# An antibody Fv against a bacterial acyltransferase

Target, a bacterial acyltransferase or one domain of it: MHHHLYRLIRRVAHIPSFWIYRYIIGYKIDKTTYVSFNALLDRSNPGGIVIGAYSIVTARAVVLAHDYVRNIRCTTIIGSNCFIGVGAIILPGVTIGDGSIVGAGSVVTRDVPPSSLVVGNPARVLREITVGKYGKLIGQ

Starting Fv: VH: QVQLKESGPGLVAPSQSLSITCTVSGFSLTDHGVNWVRQPPGKGLEWLGMILRSGETHYNSALKSRLSISKDNSKSQVFLKMNSLHTDDTARYYCARQSQTYLDYWGQGTTLTVSS VL: DIQMTQSPASLSASVGETVTITCRASGNADDDLAWYQQKQGKSPQLLVYYADHLADGVPSRFSGSGSGTQYSLKINSLQPEDFGSYYCQHYYDNVFTFGGGTKLEIK

The two are predicted to dock like this:
């Protein structure tokens, strides 16, 4: 992962998308978090999408906050300093603990503890991790 | 509210072993790692090691042959053991809660004196 | 491992002054840098994490800055309770590394 590239993308994309996301659509996303413009955030319950500081939601990631089958609006929480991999799917009502990495293409069906690398469908905790800003894996 | 408290023997003879207990409250040891840091009198902070929420341990490479860290999640206790003590091990010993790359809550510390 | 060189080792200042303490890393610390305050006879307390984030409850007269290999802690308008020792800290690959400390004394 190119850390410098993510910093540049964050600076360029942050200001316009933050204003639209926060104040027009109603997503509860911290101003420091980067969300790829082609990530799919649930529009049917935008107040139920909460994303903490210094997180990254990458391309084609899907974050849901409405259980359509049961017609239940949920709160889905992505913590601070999380990295949501390309094409990952976060199901309604899931909490991703701070400092966690969701591997590319993973389907997260249950809460993810803090400081965890999760992979797969359904996603499982692969190991405990320690991250810096933007979910940058530190060491291994 | 988050609290950590160290308790230890106070005075130990050289070549003996140290055992210090860190008792935590206000958080679970399954959610946060704990670190041990010492401070010799009038000197700076020296990191000793940590135990992660999973139970995985890591140590200061200069001291790791003498250190052992363990925990009991159900008792909310973390244990530091140090063997083959020297007078240079005289210090105040702290435990601190880890949040990612930093230590957000510290105990008050306990003083160890190693003296013959 | 990355080593942290903190300067100055000691500093005298009067209440109301502004001071800056620096921490230099031997390699890119990549903003994984924290600052701690230790008042005389007390345990350290977190002031700043991720180089520039103020910890909860820390007065706004404290600020962290820097990137790469150079980091600073600035204390505006010193108060009597600000005197004590200050430490920077870096984390990499399951190792915590502290700077040597800066003792801030009343002039």
């Amino acid at each position: 992962m190119h850390h410098h590239l993510y910093r540049l993308i964050r600076r360029v994309a942050h200001i316009p998308s933050f204003w639209i996301y926060r104040y027009i659509i109603g997503y509860k996303i911290d101003k420091t978090t980067y969300v790829s413009f082609n990530a799919l955030l649930d529009r049917s319950n935008p107040g139920g999408i909460v994303i903490g500081a210094y997180s990254i939601v990458t391309a084609r990631a899907v974050v849901l906050a409405h259980d359509y089958v049961r017609n239940i609006r949920c709160t889905t929480i992505i913590g601070s300093n999380c990295f949501i991999g390309v094409g990952a799917i976060i199901l309604p009502g899931v909490t991703i603990g701070d400092g966690s990495i969701v591997g590319a293409g993973s389907v997260v069906t249950r809460d993810v503890p803090p400081s965890s690398l999760v992979v797969g469908n359904p996603a499982r905790v692969l190991r405990e991790i320690t991250v810096g800003k933007y979910g940058k894996l530190i060491g291994q | 509210q988050v609290q950590l408290k160290e308790s230890g023997p106070g005075l130990v003879a050289p070549s003996q072993s140290l055992s210090i207990t860190c008792t935590v409250s206000g958080f679970s040891l399954t959610d946060h790692g704990v670190n041990w840091v010492r401070q010799p009198p009038g000197k700076g902070l020296e990191w000793l090691g940590m135990i992660l929420r999973s139970g995985e341990t890591h140590y200061n490479s200069a001291l790791k042959s003498r250190l052992s860290i363990s925990k009991d999640n159900s008792k909310s206790q973390v244990f530091l053991k140090m063997n083959s003590l020297h007078t240079d091990d005289t210090a105040r010993y702290y435990c601190a809660r880890q949040s990612q790359t930093y230590l957000d809550y510290w105990g008050q510390g306990t003083t160890l004196t190693v003296s013959s | 491992d990355i080593q942290m060189t903190q300067s100055p080792a000691s500093l005298s200042a009067s209440v109301g002054e502004t001071v800056t303490i620096t921490c230099r890393a031997s390699g890119n610390a990549d903003d994984d840098l924290a600052w701690y305050q230790q008042k005389q006879g007390k345990s350290p307390q977190l002031l700043v994490y991720y180089a520039d984030h103020l910890a909860d409850g820390v007065p706004s007269r404290f600020s962290g800055s820097g990137s790469g290999t150079q980091y600073s802690l600035k204390i505006n308008s010193l108060q009597p309770e600000d005197f004590g020792s200050y430490y920077c800290q870096h984390y990499y690959d399951n190792v915590f590394t502290f700077g040597g400390g800066t003792k801030l004394e009343i002039k």

The site combined strand residues E128, V131, G132, K133 and K136 with loop residues including Y54, N81, P114, S115, T130 and I138 to Q140. At the start, VH gathered around the acidic E128 and the P114 loop, while VL faced the two lysines, Y54 and I138.

Binder residues are marked VH or VL, and unmarked residues belong to the target. Numbering runs sequentially along each chain. Nothing was measured experimentally: all structures and binding effects were computed.

## Round 1

VL D52→N + VL Y92→F was predicted to reduce affinity. In the incumbent, the best design so far, VL D52 formed a salt bridge with K133 and VL Y92 rested against G139. The variant had no reliable pose. Losing the charge was a plausible cost, but it could not be separated from losing the tyrosine hydroxyl.

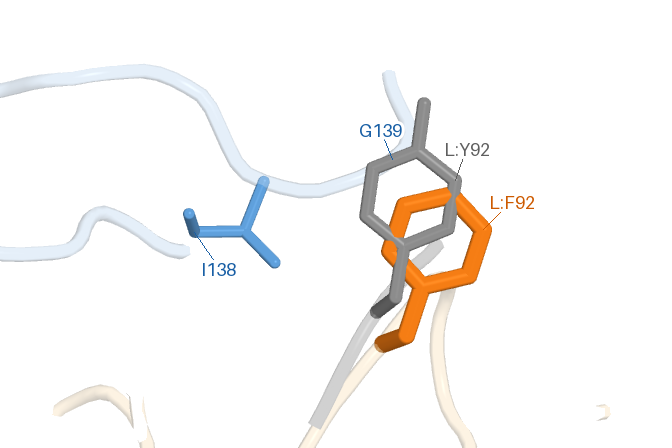
VL Y92→F near I138 and G139, with the old side chain gray, the new one orange and target residues blue. The close-ups each come from a single predicted structure, whose polar contacts are dashed; the description keeps to bonds found in a majority of the models.

## Round 2

VL D32→V was classed by the computation as affinity-lowering. The aspartate had paired with K136 and lain against I138. Valine could not be placed with confidence, but it has no charge to offer a lysine, which may explain the decline.

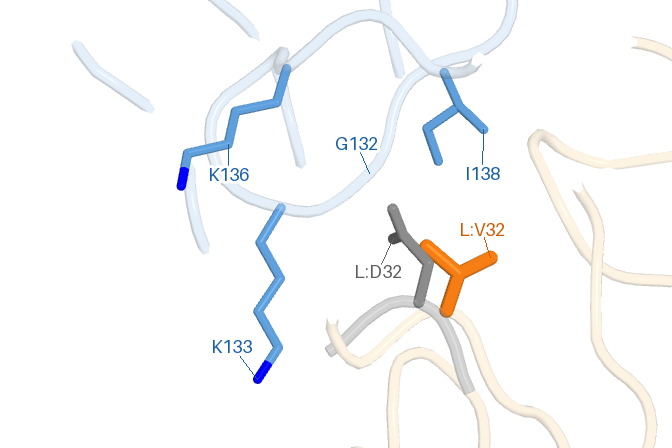
VL D32→V beside G132, K133, K136 and I138.

## Round 3

The binder with VH R53→S + VH Q100→L + VL D93→Q was predicted to fall far short of the incumbent. VH R53 had formed a salt bridge with E128 and hydrogen bonds to S116 and the backbone of P114 and S115. VH Q100 had hydrogen-bonded to S115 and the V131 backbone, and VL D93 had touched G139. No dependable pose emerged, though stripping so many polar groups probably hurt.

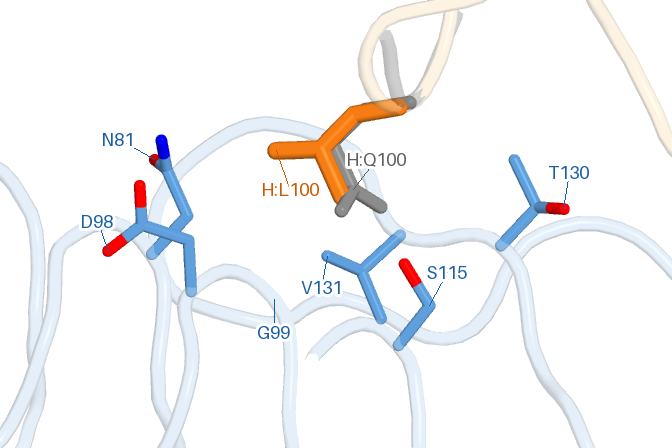
VH Q100→L, overlaid on the earlier pose, near S115, T130 and V131.

## Round 4

Carrying VL H53→D + VL D93→K, the binder was expected to bind worse than the incumbent. VL H53 had packed against Y54 and K133, and VL D93 against G139. With two charge changes and an uncertain structure, the loss could not be assigned to either mutation.

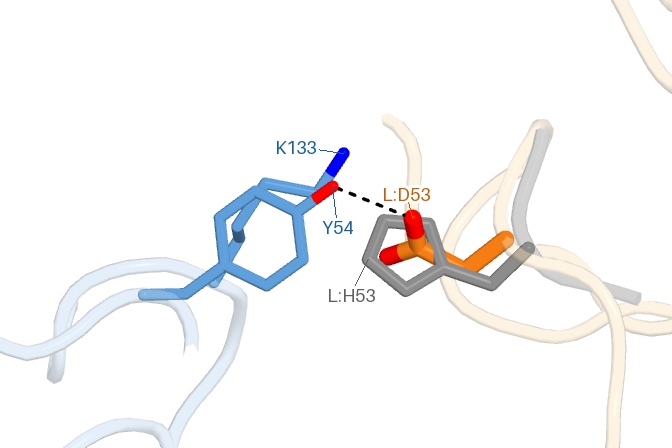
VL H53→D beside Y54 and K133.

## Round 5

VH T101→N + VL D30→P sharply reduced predicted affinity. VH T101 had only grazed T130, V131 and I138, whereas VL D30 had held K136 through packing and a salt bridge. Proline removed that charge and may have distorted the loop, but the new contacts were unresolved and neither mutation was tested alone.

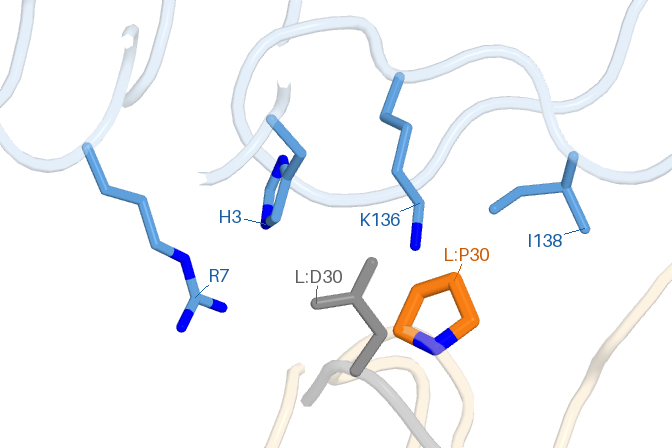
VL D30→P, overlaid on the earlier pose, near target residues H3, R7, K136 and I138.

## Round 6

VL N94→Q was modelled as roughly affinity-preserving. The asparagine had made no lasting contact, and the longer glutamine merely brushed Q140. Exchanging amides at the rim apparently mattered little, and the incumbent stayed.

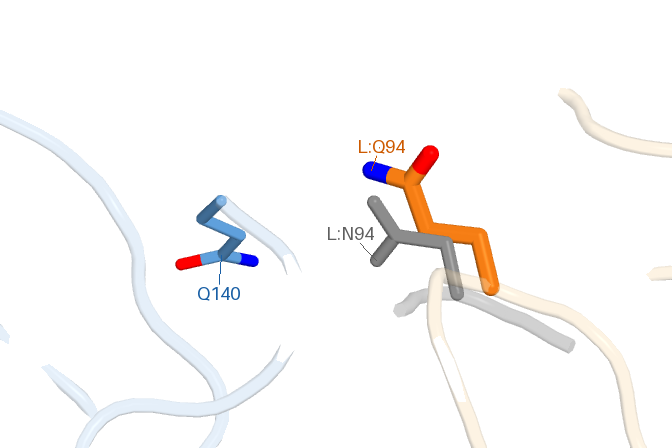
VL N94→Q beside Q140.

## Round 7

The binder with VH Q100→I trailed the incumbent by a wide predicted margin. Glutamine had packed against V131 while hydrogen-bonding to its backbone and to S115. The variant's pose was uncertain, but a branched hydrocarbon cannot make those bonds, which suggested that the amide mattered here.

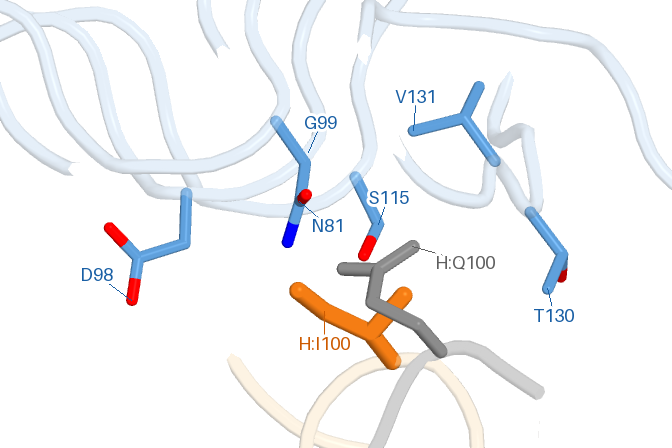
VH Q100→I among N81, D98, S115 and V131.

## Round 8

Carrying VH R53→L, the binder was predicted to bind far worse than the incumbent. No trustworthy complex was obtained. Leucine could replace neither arginine's hydrogen bonds to the P114 loop nor its salt bridge, then the only one to E128.

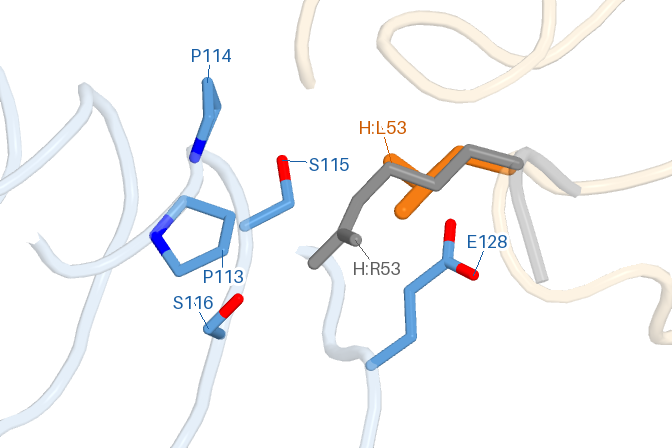
VH R53→L, overlaid on the earlier pose, near P114, S115, S116 and E128.

## Round 9

VL D93→I + VL N94→I caused a large drop in computed affinity. VL D93 had leaned on G139, and VL N94 had no regular partner. These sparse contacts did not explain so large a loss, and the variant gave no reliable structure to consult.

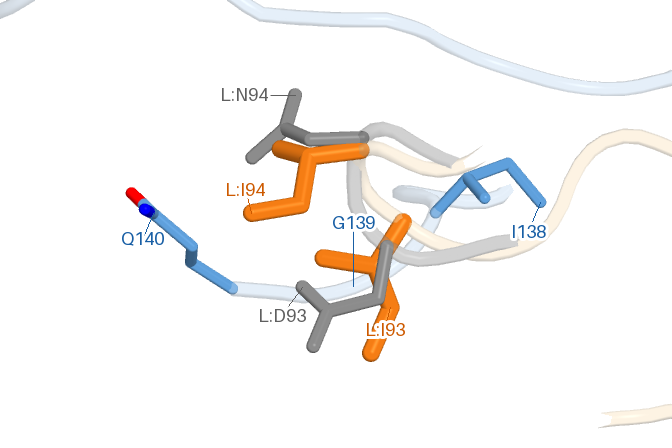
VL D93→I + VL N94→I, overlaid on the earlier pose, near I138, G139 and Q140.

## Round 10

VH G33→R + VH T101→V was predicted to be strongly affinity-enhancing and became the incumbent. Where glycine had made no steady contact, VH R33 formed a salt bridge with E128 and a hydrogen bond to T130. VH V101 skimmed T130, V131 and I138, as threonine had.

Hydrogen bonds from VH S54 to the E128 side chain and from VH Q100 to the V131 backbone were lost. The arginine's contacts offered a plausible reason for the gain, but only the pair was tested.

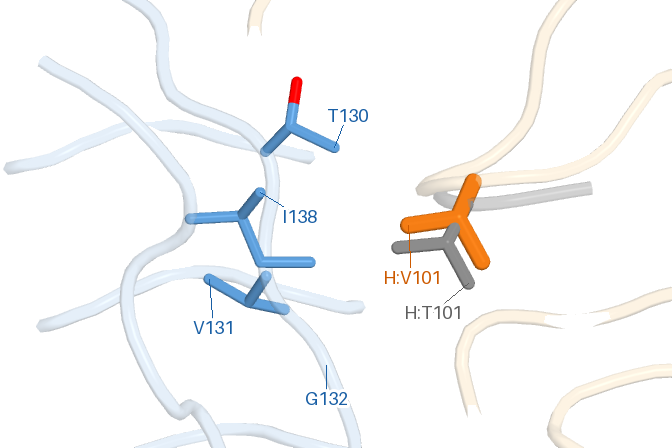
VH T101→V near T130, V131, G132 and I138.

## Round 11

The binder with VH R33→H + VH R53→L + VL D32→Y was computed to underperform the incumbent severely. VH H33 lost the bonds to E128 and T130. VH L53 packed against P114 and E128 and kept its backbone hydrogen bond, but carried no charge. VL Y32 exchanged the K136 salt bridge for packing on G132 and I138.

The VL D52 bridge to K133 also disappeared. Removing both arginines from around E128 was probably costly, although the three effects could not be separated.

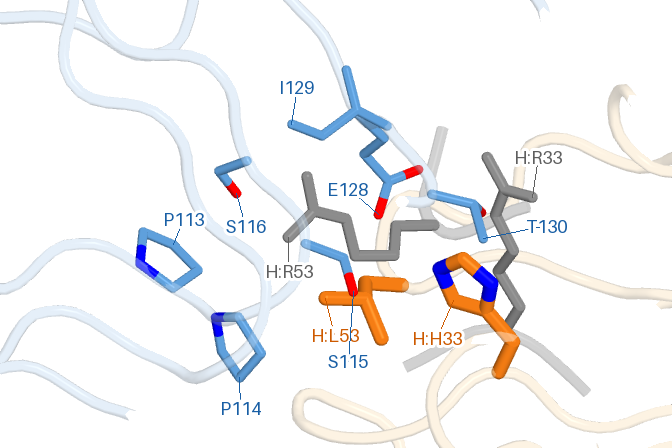
VH R53→L + VH R33→H near P114, S115, E128 and T130.

## Round 12

Carrying VH Q100→R + VH V101→L, the binder was expected to bind much worse than the incumbent. VH Q100 had hydrogen-bonded to S115 and the D98 backbone, whereas arginine made only glancing contacts. VH L101 gained packing on I138, but VL Y50 lost contacts with N81 and V131, and VL D52 its bridge to K133. The two larger side chains may have shifted the neighbouring VL surface.

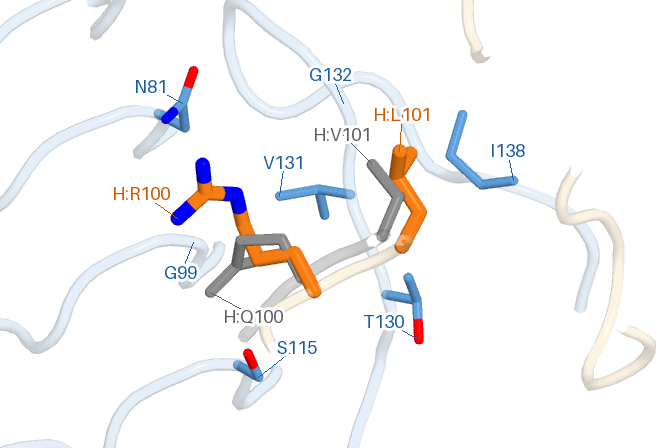
VH Q100→R + VH V101→L near N81, S115, V131 and I138.

## Round 13

VL D32→I + VL Y92→N lowered modelled affinity. VL I32 packed against I138 in place of the K136 salt bridge. VL N92 scarcely reached I138, where tyrosine had covered both I138 and G139, and VH R33 lost its hydrogen bond to T130. The new hydrophobic contact apparently did not repay these losses.

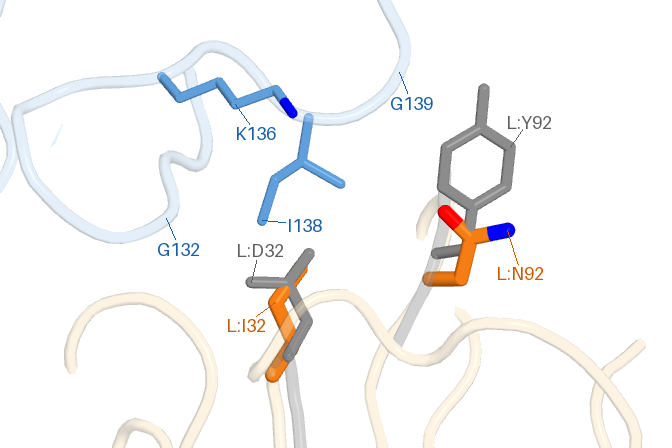
VL D32→I + VL Y92→N near G132, K136, I138 and G139.

## Round 14

VH L52→F + VL D32→Y was computed to be affinity-enhancing and was carried forward. VH F52 packed against E128, as leucine had. VL Y32 gave up the K136 salt bridge but lay against G132 and I138 and hydrogen-bonded to the K133 backbone.

Elsewhere, VH R33 gained a hydrogen bond to the I129 backbone and VH D31 met P114, while VH R53 lost its bridge to E128. Either aromatic ring may have improved the fit.

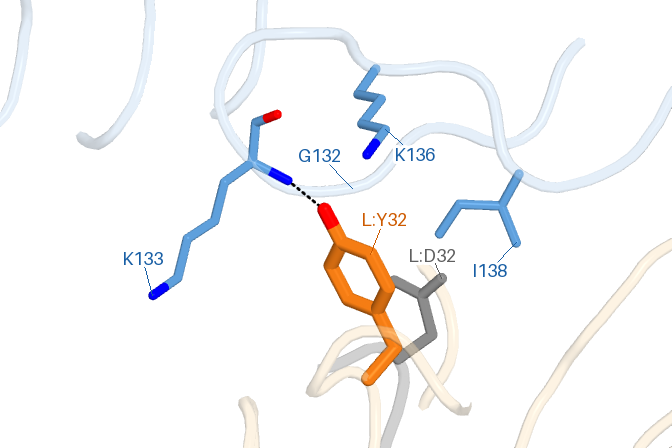
VL D32→Y beside G132, K133, K136 and I138.

## Round 15

The binder with VH R53→L + VH S99→K + VL Y32→D was predicted to outbind the incumbent and replaced it. VH L53 gave up hydrogen bonds to P114 and S116, but packed against P114 and E128 and kept the backbone bond to E128. VH K99, like serine, had no stable contact, and the restored VL D32 only grazed I138.

These contacts did not readily explain the gain. Leucine may have been tolerated because VH R33 now supplied E128 with the positive partner missing from the variants of rounds 8 and 11.

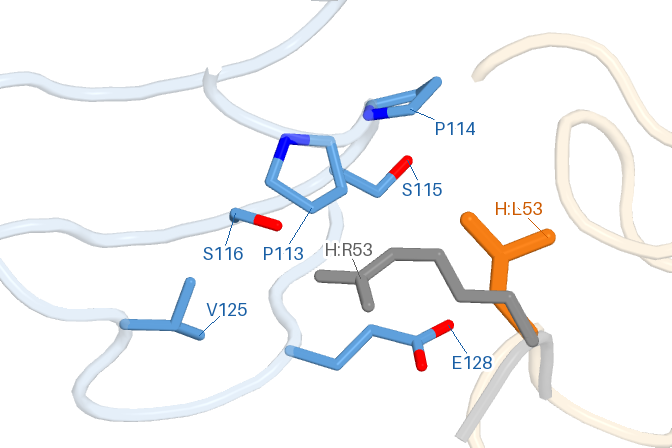
VH R53→L near P113, P114, S116 and E128.

## Round 16

Carrying VL H53→D, the binder was predicted to bind better than the incumbent, and the mutation was kept. Histidine had hydrogen-bonded to Y54 and packed against K133. Aspartate kept a hydrogen bond to Y54 and packed against it too, while VL Y50 gained packing on Y54 and a hydrogen bond to N81.

No salt bridge to K133 appeared, so a closer fit around Y54 seemed the likelier reason. The loss in round 4 may thus have reflected VL D93→K or the earlier background.

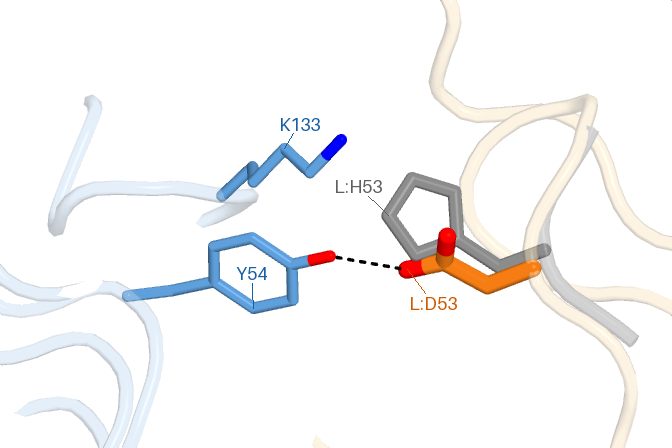
VL H53→D beside Y54 and K133.

## The final design

The design from round 16 was the best overall, with far better predicted binding than the start. It carried VH G33→R + VH L52→F + VH R53→L + VH S99→K + VH T101→V + VL H53→D.

Final Fv: VH: QVQLKESGPGLVAPSQSLSITCTVSGFSLTDHRVNWVRQPPGKGLEWLGMIFLSGETHYNSALKSRLSISKDNSKSQVFLKMNSLHTDDTARYYCARQKQVYLDYWGQGTTLTVSS VL: DIQMTQSPASLSASVGETVTITCRASGNADDDLAWYQQKQGKSPQLLVYYADDLADGVPSRFSGSGSGTQYSLKINSLQPEDFGSYYCQHYYDNVFTFGGGTKLEIK

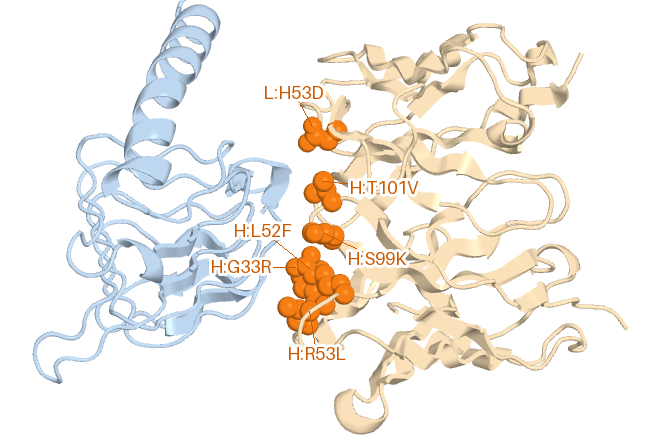
The final complex, with the target pale blue, the binder pale orange and side chains that differ from the start as orange spheres.

## What the target asked of a binder

The predictions favored a positive partner for E128, surrounded by close packing. VH R33 supplied the charge and also bonded to I129 and T130, while hydrophobic VH F52 and VH L53 and the small, polar VH S54 gathered around the glutamate.

On VL, they favored acidic and aromatic side chains. VL D30 and VL D32 paired with K136, and VL D53 met Y54. VL Y50 covered Y54, G132 and K133, while VL Y91 and VL Y92 spanned T130, I138 and G139. Tyrosine at VL 32 appeared in one improved design, but valine and isoleucine there appeared only in poorer ones.

The predictions disfavored leaving E128 without an arginine and replacing VH Q100 with isoleucine. Variants with leucine or arginine at VH 100, proline at VL 30 or a replacement for VL D93 also fared worse, though always alongside other mutations. Context mattered: VH R53→L and VL H53→D both featured in predicted losses before entering the final design.